Editing a minibinder against a Pseudocercospora But2 domain protein

The target is the ubiquitin 3 binding protein But2 C-terminal domain-containing protein from Pseudocercospora, possibly just one domain of it.

Target sequence: MRGLLTILATALSAAASQPPGQQSWCRQDVLKEGLVPQLIVPIDISKPNIHYGPSKNGTAGGKISSVFNFDIPTSAANKTCAISFLFPNETQIDPSAFVYSGREHKFRFTLLEGAAMANSTYGSAPRSKMKLAEKELPVGDDKMIEAIDCPAGEIIGIWWEAMYDSYLSFVQDSAPCPIGLYVDID

Starting binder, 63 residues: MRRPLNDGPENRRYWRAEFTFNVRKYFAERGRRFDAARYDFDELKRRYLANGGDLERLAAELA

The predicted pose of the binder on its target:
Amino acid sequence: MRGLLTILATALSAAASQPPGQQSWCRQDVLKEGLVPQLIVPIDISKPNIHYGPSKNGTAGGKISSVFNFDIPTSAANKTCAISFLFPNETQIDPSAFVYSGREHKFRFTLLEGAAMANSTYGSAPRSKMKLAEKELPVGDDKMIEAIDCPAGEIIGIWWEAMYDSYLSFVQDSAPCPIGLYVDID
Amino acid sequence: MRRPLNDGPENRRYWRAEFTFNVRKYFAERGRRFDAARYDFDELKRRYLANGGDLERLAAELA
């Protein structure tokens, strides 16, 4: 009788949000060639000369924001870079991998003139180059933020800020399904 | 308006990227992989518009 539940789960997989077996629809299924950030640095606008050092978390809320560095390979020349945020739901990731509060759940993404350094502060971070988007980041909903021509051979910084009362802190690339900011080369 | 909806090169790049992202997401939710490079994007866009903008129906046809 218990083996029939496995068959029943297979019958439900056509309609269910989770296929049988594994998390087969995670990041690599949504992204073609997703780059992970090489560095994440939190910065504080209210303490512009204080550095916090590298973090495994992306954090945005109140006075805190984060810069994500991506090393864009030379092989990305003439390709499109789709800046993407992957947000698995509670069936796909440990709920302790993120803390999310505020009513608006809205965030701003900005491309910087260059990449952050491990000791960057708000005052020393690169200047803004281009506003990318303002997006809601709902739990369980992956978002394409913006698409640009790949700056092949460059290390870029993407500045991520909370808008209004939004607050999100997440462990970048947490298992079993990845969460966070990615650059997908397409 | 920072990005017009016309078919200029930048708008074409954005719409292609967003379209393929959403198709990949539809396939990924069903445990499958979609390779956009195997398709003519203009034909996919034409089919999408012809069915009234129904991404789910188009993605099912591509399966």
């Amino acid at each position: 009788m218990r083996g029939l539940l496995t068959i029943l789960a297979t019958a439900l997989s056509a309609a269910a949000s989770q296929p049988p077996g594994q998390q087969s629809w995670c990041r690599q299924d949504v992204l073609k060639e997703g780059l992970v950030p090489q560095l994440i640095v939190p910065i504080d606008i209210s303490k512009p000369n204080i550095h916090y050092g590298p973090s495994k978390n992306g954090t945005a809320g109140g006075k805190i924001s984060s810069v994500f560095n991506f090393d864009i390979p030379t092989s990305a020349a003439n390709k499109t870079c789709a800046i993407s945020f992957l947000f698995p739901n509670e069936t796909q990731i440990d709920p302790s991998a993120f803390v999310y509060s505020g009513r608006e759940h809205k965030f701003r993404f900005t491309l910087l003139e260059g990449a952050a350094m491990a000791n960057s502060t708000y005052g020393s971070a690169p200047r803004s180059k281009m506003k990318l988007a303002e997006k809601e980041l709902p739990v369980g909903d992956d978002k394409m933020i913006e698409a640009i021509d790949c700056p092949a051979g460059e290390i870029i910084g993407i500045w991520w800020e909370a808008m209004y009362d939004s607050y999100l802190s997440f462990v970048q690339d947490s298992a079993p399904c990845p969460i966070g900011l990615y650059v997908d080369i397409d | 308006m920072r990005r017009p909806l016309n078919d200029g090169p930048e708008n074409r790049r954005y719409w292609r990227a967003e379209f393929t992202f959403n198709v990949r997401k539809y396939f990924a939710e069903r445990g499958r992989r979609f390779d956009a490079a195997r398709y003519d994007f203009d034909e996919l866009k034409r089919r999408y518009l012809a069915n009234g903008g129904d991404l789910e129906r188009l993605a099912a046809e591509l399966a």

Every structure and outcome here is a computed prediction, and none comes from an experiment.

The binder rests its first helix against the target. Binder Tyr14, Ala17, Glu18 and Phe21 gather around Met144 on a target strand. Around them, positive side chains form salt bridges: binder Arg3 with target Glu146, binder Arg13 with target Asp149, binder Arg24 with target Asp184 and Asp186, and binder Lys25 with target Asp141. This design is the first lead, and all edits name binder residues.

Design 1. Binder Glu18 lies against target Met144, and binder Arg33 grazes target Asp29. What do p.Glu18Lys and p.Arg33Lys do?

Result: Predicted binding is essentially unchanged, and the starting design stays. The pose shifts, with binder Lys18 still against target Met144 and binder Lys33 meeting target Glu33. Lysine's hydrocarbon stem may substitute for that of glutamate.

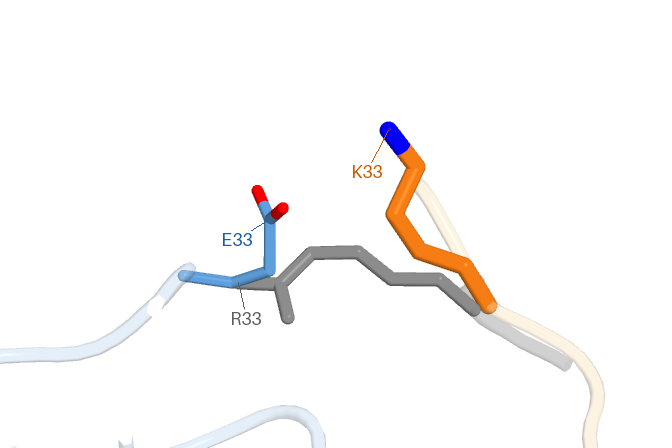
The p.Arg33Lys edit near target Glu33, with the old binder overlaid on the new pose, the old side chain gray, the new one orange and the target blue. Throughout, dashed lines are the polar contacts of just the one model drawn; the discussion ignores those that don't recur across predictions.

Design 2. How does p.Arg3Asn fare, replacing the loop arginine paired with target Glu146?

Result: Predicted binding is improved, making this the current lead. Binder Asn3 has no steady partner, but binder Arg2 now bridges to target Glu146, and binder Lys25 gains contact with target Val30. The neighboring arginine probably covers the loss.

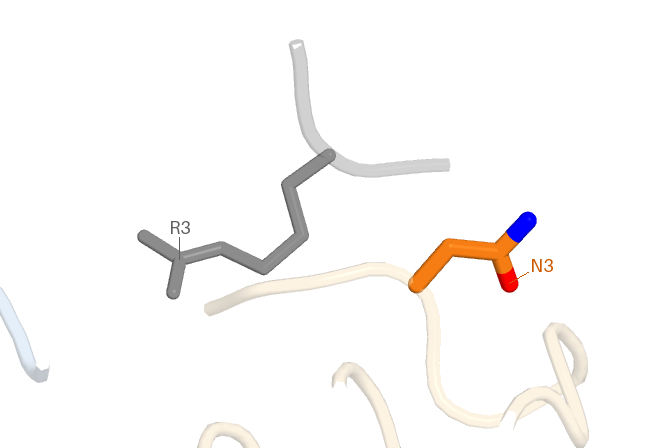
The p.Arg3Asn edit, with the old binder overlaid on the new pose and no target residue near enough to draw.

Design 3. With binder Arg2 paired to target Glu146 and binder Glu18 on target Met144, what follows from p.Arg2Asp and p.Glu18Thr?

Result: The design scores below the current lead. Binder Asp2 loses the salt bridge, and the shorter Thr18 only brushes target Met144. Either loss could be responsible.

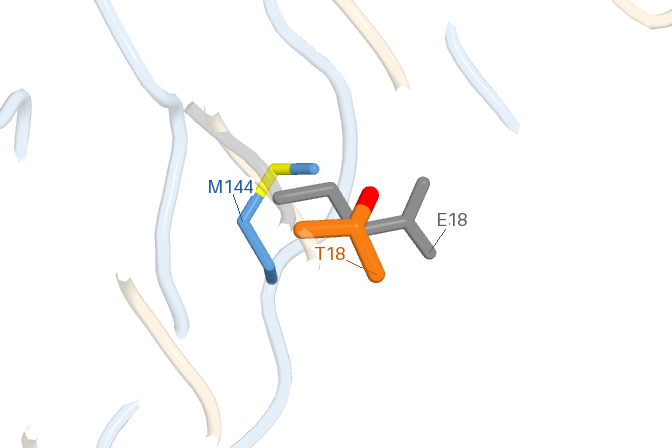
The p.Glu18Thr edit beside target Met144.

Design 4. Binder Arg2 pairs with target Glu146, binder Asn3 is unengaged, binder Thr20 skims target Asp186, and binder Glu29 pairs with target Arg27. What happens with p.Arg2Glu, p.Asn3Arg, p.Thr20Val and p.Glu29Arg?

Result: The set is predicted to stabilize the complex and is carried forward. Binder Glu2 bridges to target Lys135, while binder Arg3 recovers target Glu146. Binder Val20 still skims target Asp186. Binder Arg29 bridges to target Asp141, despite the like charge of target Arg27 nearby. Broader charge pairing may explain the gain, though no edit is isolated.

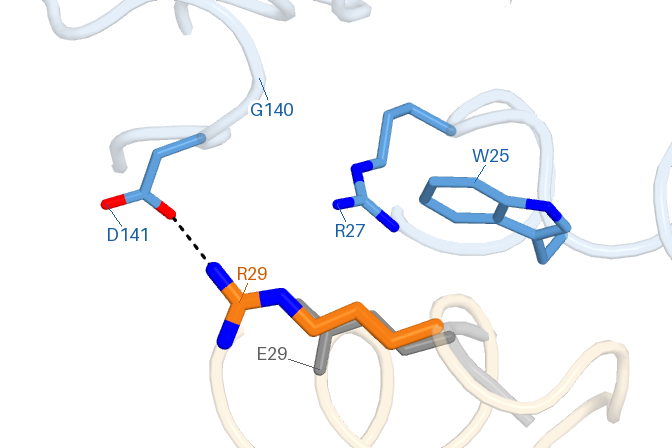
The p.Glu29Arg edit among target Trp25, Arg27, Gly140 and Asp141.

Design 5. Binder Glu2 and Arg29 bridge to target Lys135 and Asp141 respectively, while binder Gly8 and Leu55 lack steady target contacts. How do p.Glu2Arg, p.Gly8Thr, p.Arg29Glu and p.Leu55Ile fare?

Result: Predicted binding is reduced, so the current lead stands. Binder Arg2, Thr8 and Ile55 find no lasting partner. Binder Glu29 lies against target Trp25 with a backbone hydrogen bond, which may be too little to repay the lost salt bridges.

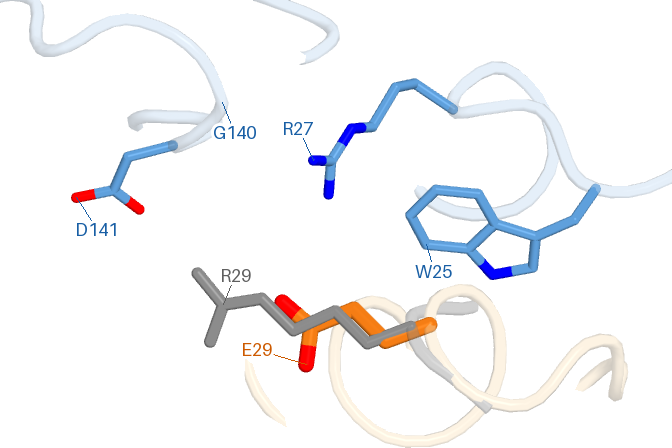
The p.Arg29Glu edit with target Trp25, Arg27, Gly140 and Asp141.

Design 6. Binder Arg3 pairs with target Glu146, and binder Arg13 bridges to target Asp149 and hydrogen bonds to target Thr80. What do p.Arg3Lys and p.Arg13Tyr bring?

Result: This design scores far below the current lead and is dropped. Binder Lys3 keeps its charge but no steady contact, and binder Tyr13 merely rests against target Asp149. Binder Glu2 also loses target Lys135. Arginine's reach and broad charged tip may matter at either site.

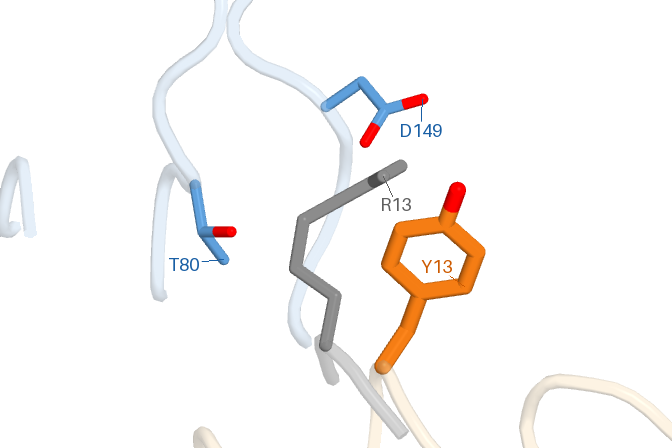
The p.Arg13Tyr edit beside target Thr80 and Asp149.

Design 7. Binder Val23, in the first helix, makes no regular target contact. What is the effect of p.Val23Ala?

Result: The edit is predicted to be harmful and is not kept. Alanine also stays off the target, and the bridge from binder Glu2 to target Lys135 disappears. Local contacts do not explain this; valine may support the binder's own fold.

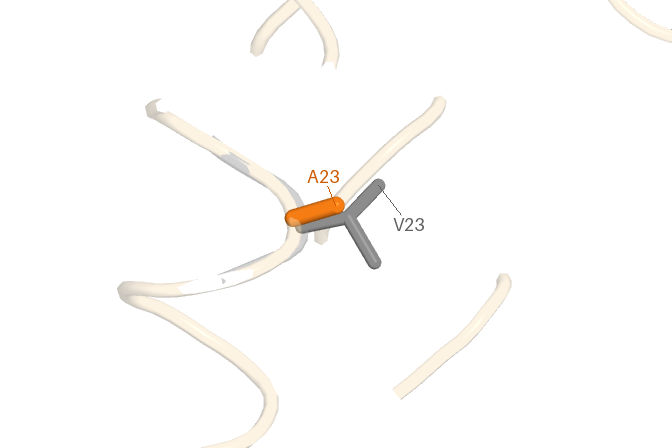
The p.Val23Ala edit, with no target residue close enough to show.

Design 8. Binder Phe21 nestles among target Val30, Asp142, Lys143 and Met144, and binder Ala28 touches target Asp29. What comes of p.Phe21His with p.Ala28Phe?

Result: The pair is predicted to destabilize the complex and is set aside. Binder His21 hydrogen bonds to the backbone of target Met144 but leaves target Val30. Binder Phe28 meets target Trp25 and Arg27. The pose shifts, and binder Arg24 loses target Val30 and Lys32. The more polar ring, the added bulk or both may unseat the helix.

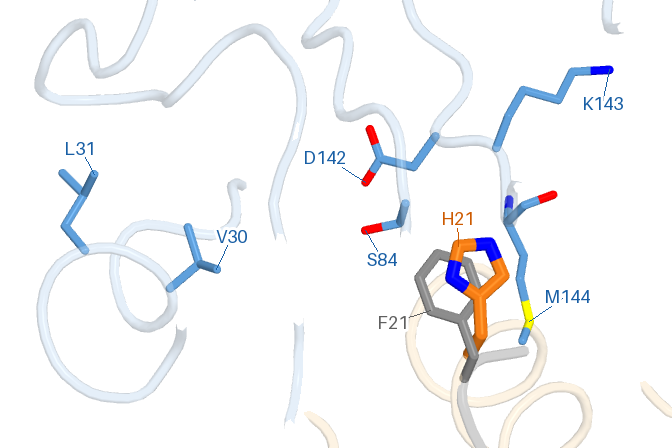
The p.Phe21His edit amid target Val30, Leu31, Ser84, Asp142, Lys143 and Met144.

Design 9. Binder Ala17 lightly touches target Thr80, Met144 and Ala147. How does p.Ala17Arg compare?

Result: It scores below the current lead, so alanine stays. Binder Arg17 contacts target Thr80, Ala82 and Ala147 and bridges to target Asp184 and Asp186. These gains do not explain the decline. Fitting a large charged group here may cost more than it returns.

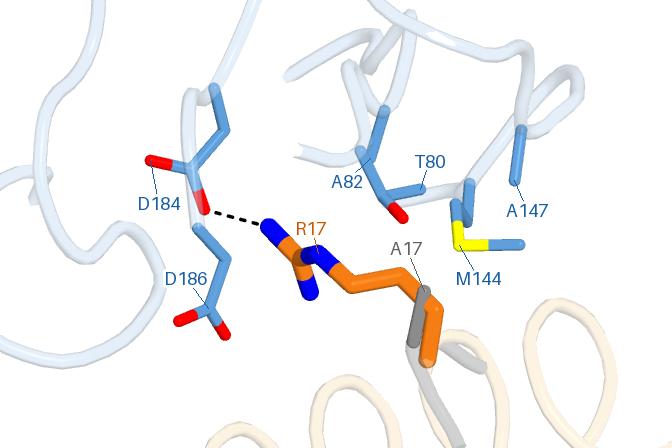
The p.Ala17Arg edit with target Thr80, Ala82, Met144, Ala147, Asp184 and Asp186.

Design 10. In the binder's loops, Asn6 has no steady partner and Arg33 bridges to target Asp29. What do p.Asn6Ser and p.Arg33Thr do?

Result: They are predicted to be harmless but offer no clear gain, and the current lead remains. Binder Ser6 stays unengaged, while binder Thr33 touches and hydrogen bonds to target Asp29. This salt bridge appears replaceable.

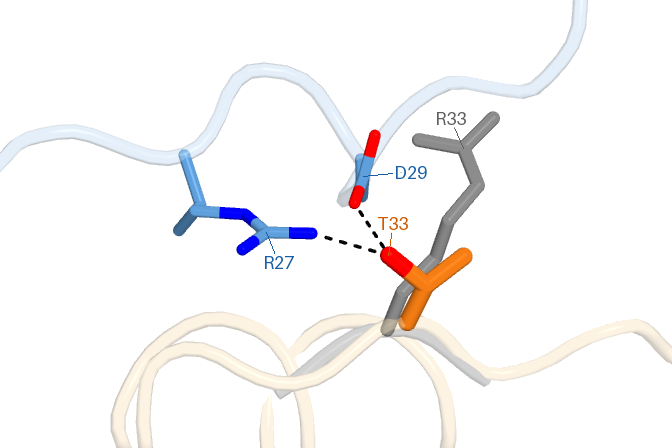
The p.Arg33Thr edit near target Arg27 and Asp29.

Design 11. Binder Arg24 lies along target Val30 and Lys32 and bridges to target Asp184. What follows from p.Arg24Glu?

Result: Predicted binding is reduced, and arginine is retained. Binder Glu24 pairs with target Arg27 and touches target Leu31, but sits near the negative target Asp184. Binder Phe21 also loses target Val30. Repulsion and lost packing probably outweigh the new bridge.

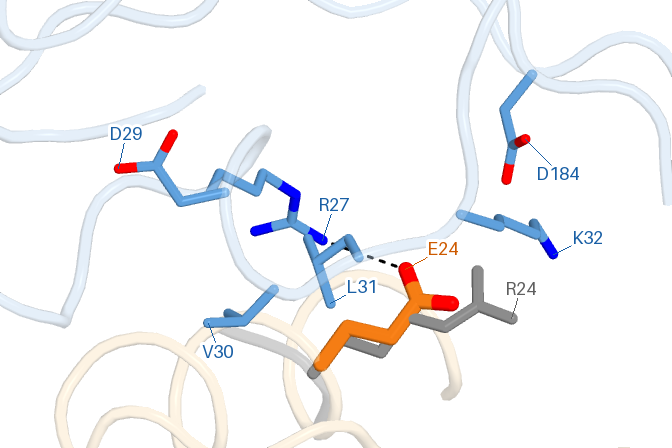
The p.Arg24Glu edit among target Arg27, Asp29, Val30, Leu31, Lys32 and Asp184.

Design 12. Binder Arg3 pairs with target Glu146. How does p.Arg3Tyr fare?

Result: The edit is predicted to destabilize the complex and is discarded. Binder Tyr3 finds no steady contact, and binder Glu2 loses target Lys135. Unlike in design 2, there is no arginine at binder position 2 to take over, which may explain the different outcome.

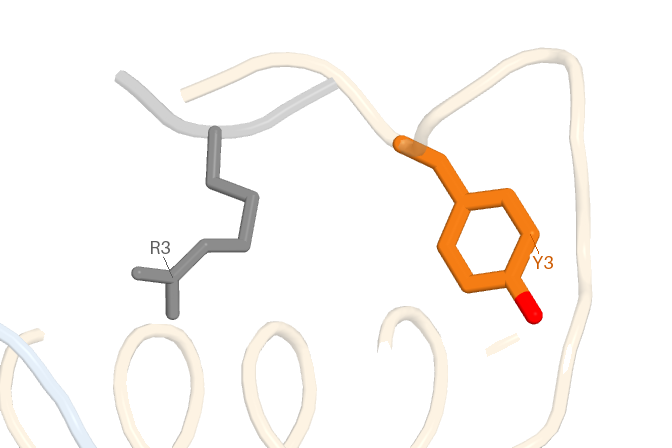
The p.Arg3Tyr edit, with the old binder overlaid on the new pose and no target residue within drawing range.

Design 13. Binder Tyr14 lies against target Thr80, Ala147, Ile148 and Asp149, hydrogen bonding to the last. Binder Lys25 bridges to target Asp141 and hydrogen bonds to the backbone of target Asp142. What happens with p.Tyr14Leu and p.Lys25Phe?

Result: Predicted binding is greatly reduced, and neither edit is kept. Binder Leu14 still touches target Ala147 and Ile148, and binder Phe25 touches target Asp141 and Asp142, but the polar bonds are gone. Nonpolar side chains probably suit these acidic patches poorly, though each edit's share is unknown.

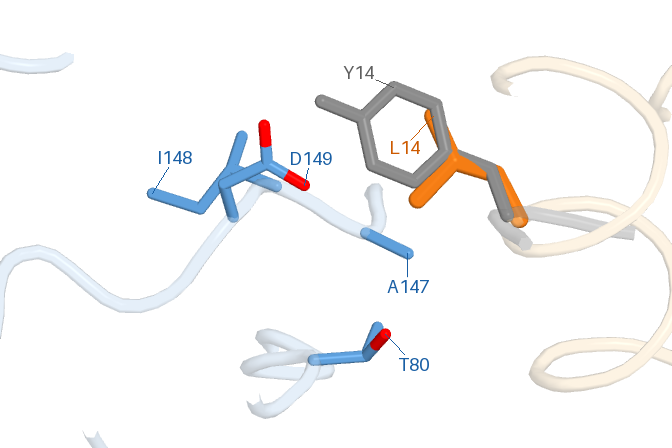
The p.Tyr14Leu edit beside target Thr80, Ala147, Ile148 and Asp149.

Design 14. Binder Arg13 bonds with target Thr80 and Asp149, binder Ala17 and Glu18 sit by target Met144, and binder Arg29 pairs with target Asp141. What do p.Arg13Ala, p.Ala17Phe, p.Glu18Tyr and p.Arg29Glu produce?

Result: The design scores far below the current lead, which stays. The binder cannot be placed reliably, so its new contacts are unknown. Lost positive charges and crowding by the new rings are both plausible causes.

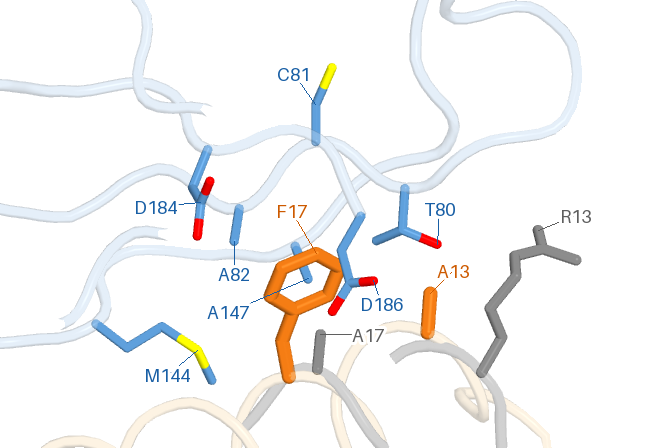
The p.Ala17Phe and p.Arg13Ala edits with target Thr80, Cys81, Ala82, Met144, Ala147, Asp184 and Asp186.

Design 15. Neither binder Asn22, in the first helix, nor binder Asp40, in a loop, steadily touches the target. What is the effect of p.Asn22Glu and p.Asp40Thr?

Result: The pair is predicted to be helpful and joins the current lead. Binder Glu22 just reaches target Asp142, and binder Thr40 stays unengaged. Binder Arg13 settles against target Thr80 and Ala147, hydrogen bonding to the latter's backbone, while binder Glu2 loses target Lys135. The edited residues' contacts explain little, so the benefit may be indirect.

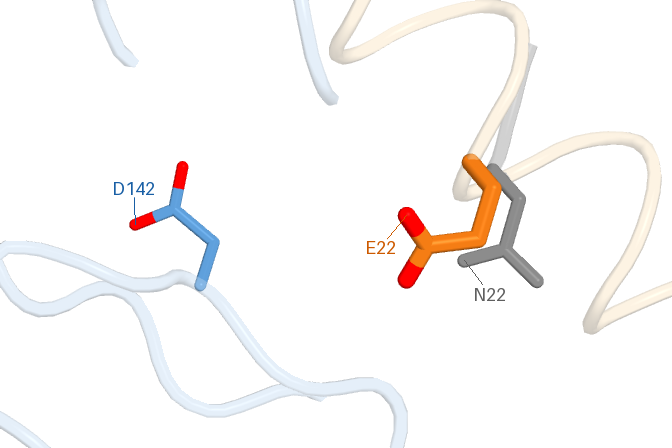
The p.Asn22Glu edit near target Asp142.

Design 16. Binder Glu22 grazes target Asp142, binder Arg29 now only brushes target Trp25 and Asp141, and binder Thr40 and Asn51 lack steady partners. How do p.Glu22His, p.Arg29Glu, p.Thr40Asp and p.Asn51Leu fare?

Result: Together they are predicted to destabilize the complex severely, and they are dropped. Binder Glu29 rests on target Trp25, while the other new residues make no lasting contact. Binder Phe21 gains target Ser84 and Leu86, but binder Lys25 loses its hydrogen bond to the backbone of target Asp142. That loss may contribute, though it hardly explains so large a fall.

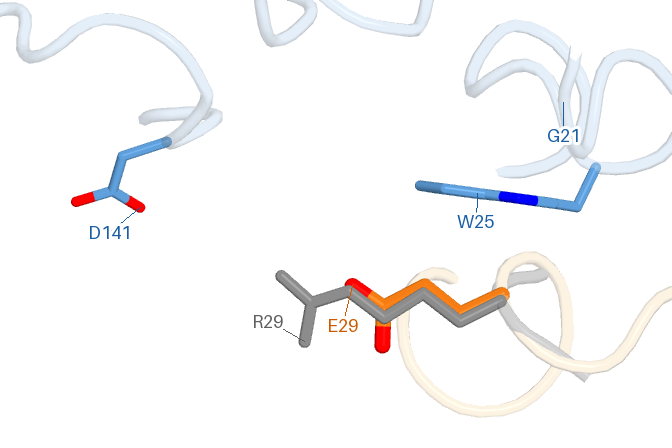
The p.Arg29Glu edit with target Gly21, Trp25 and Asp141.

Design 15 is the best overall, scoring far above the start with a confidently predicted interface. It carries p.Arg2Glu, p.Thr20Val, p.Asn22Glu, p.Glu29Arg and p.Asp40Thr, with binder Arg3 restored.

Final sequence: MERPLNDGPENRRYWRAEFVFEVRKYFARRGRRFDAARYTFDELKRRYLANGGDLERLAAELA

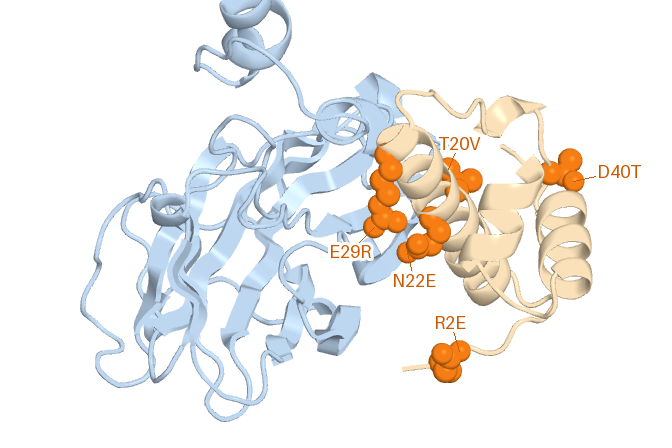
The whole final complex, with the target pale blue, the binder pale orange and side chains that differ from the start as orange spheres.

The predictions favor a helix that covers target Met144 and offers positive side chains to the surrounding acids. At the center, they favor binder Tyr14, a small Ala17 and a nonpolar aromatic Phe21. Around it, they favor binder Arg13 for target Asp149, binder Arg24 for target Asp184 and Asp186, binder Lys25 for target Asp141 and Asp142, and an arginine near the binder's N-terminus for target Glu146. Support for binder positions 13, 14, 21 and 25 comes from contacts and combined edits only, as does the preference for arginine over glutamate at 29. Binder position 33 appears tolerant.

The changes to avoid, as modelled, are bulk at binder position 17, negative charge at 24, trimming Val23 to alanine, and replacing the polar partners of the target's acids with hydrophobic side chains.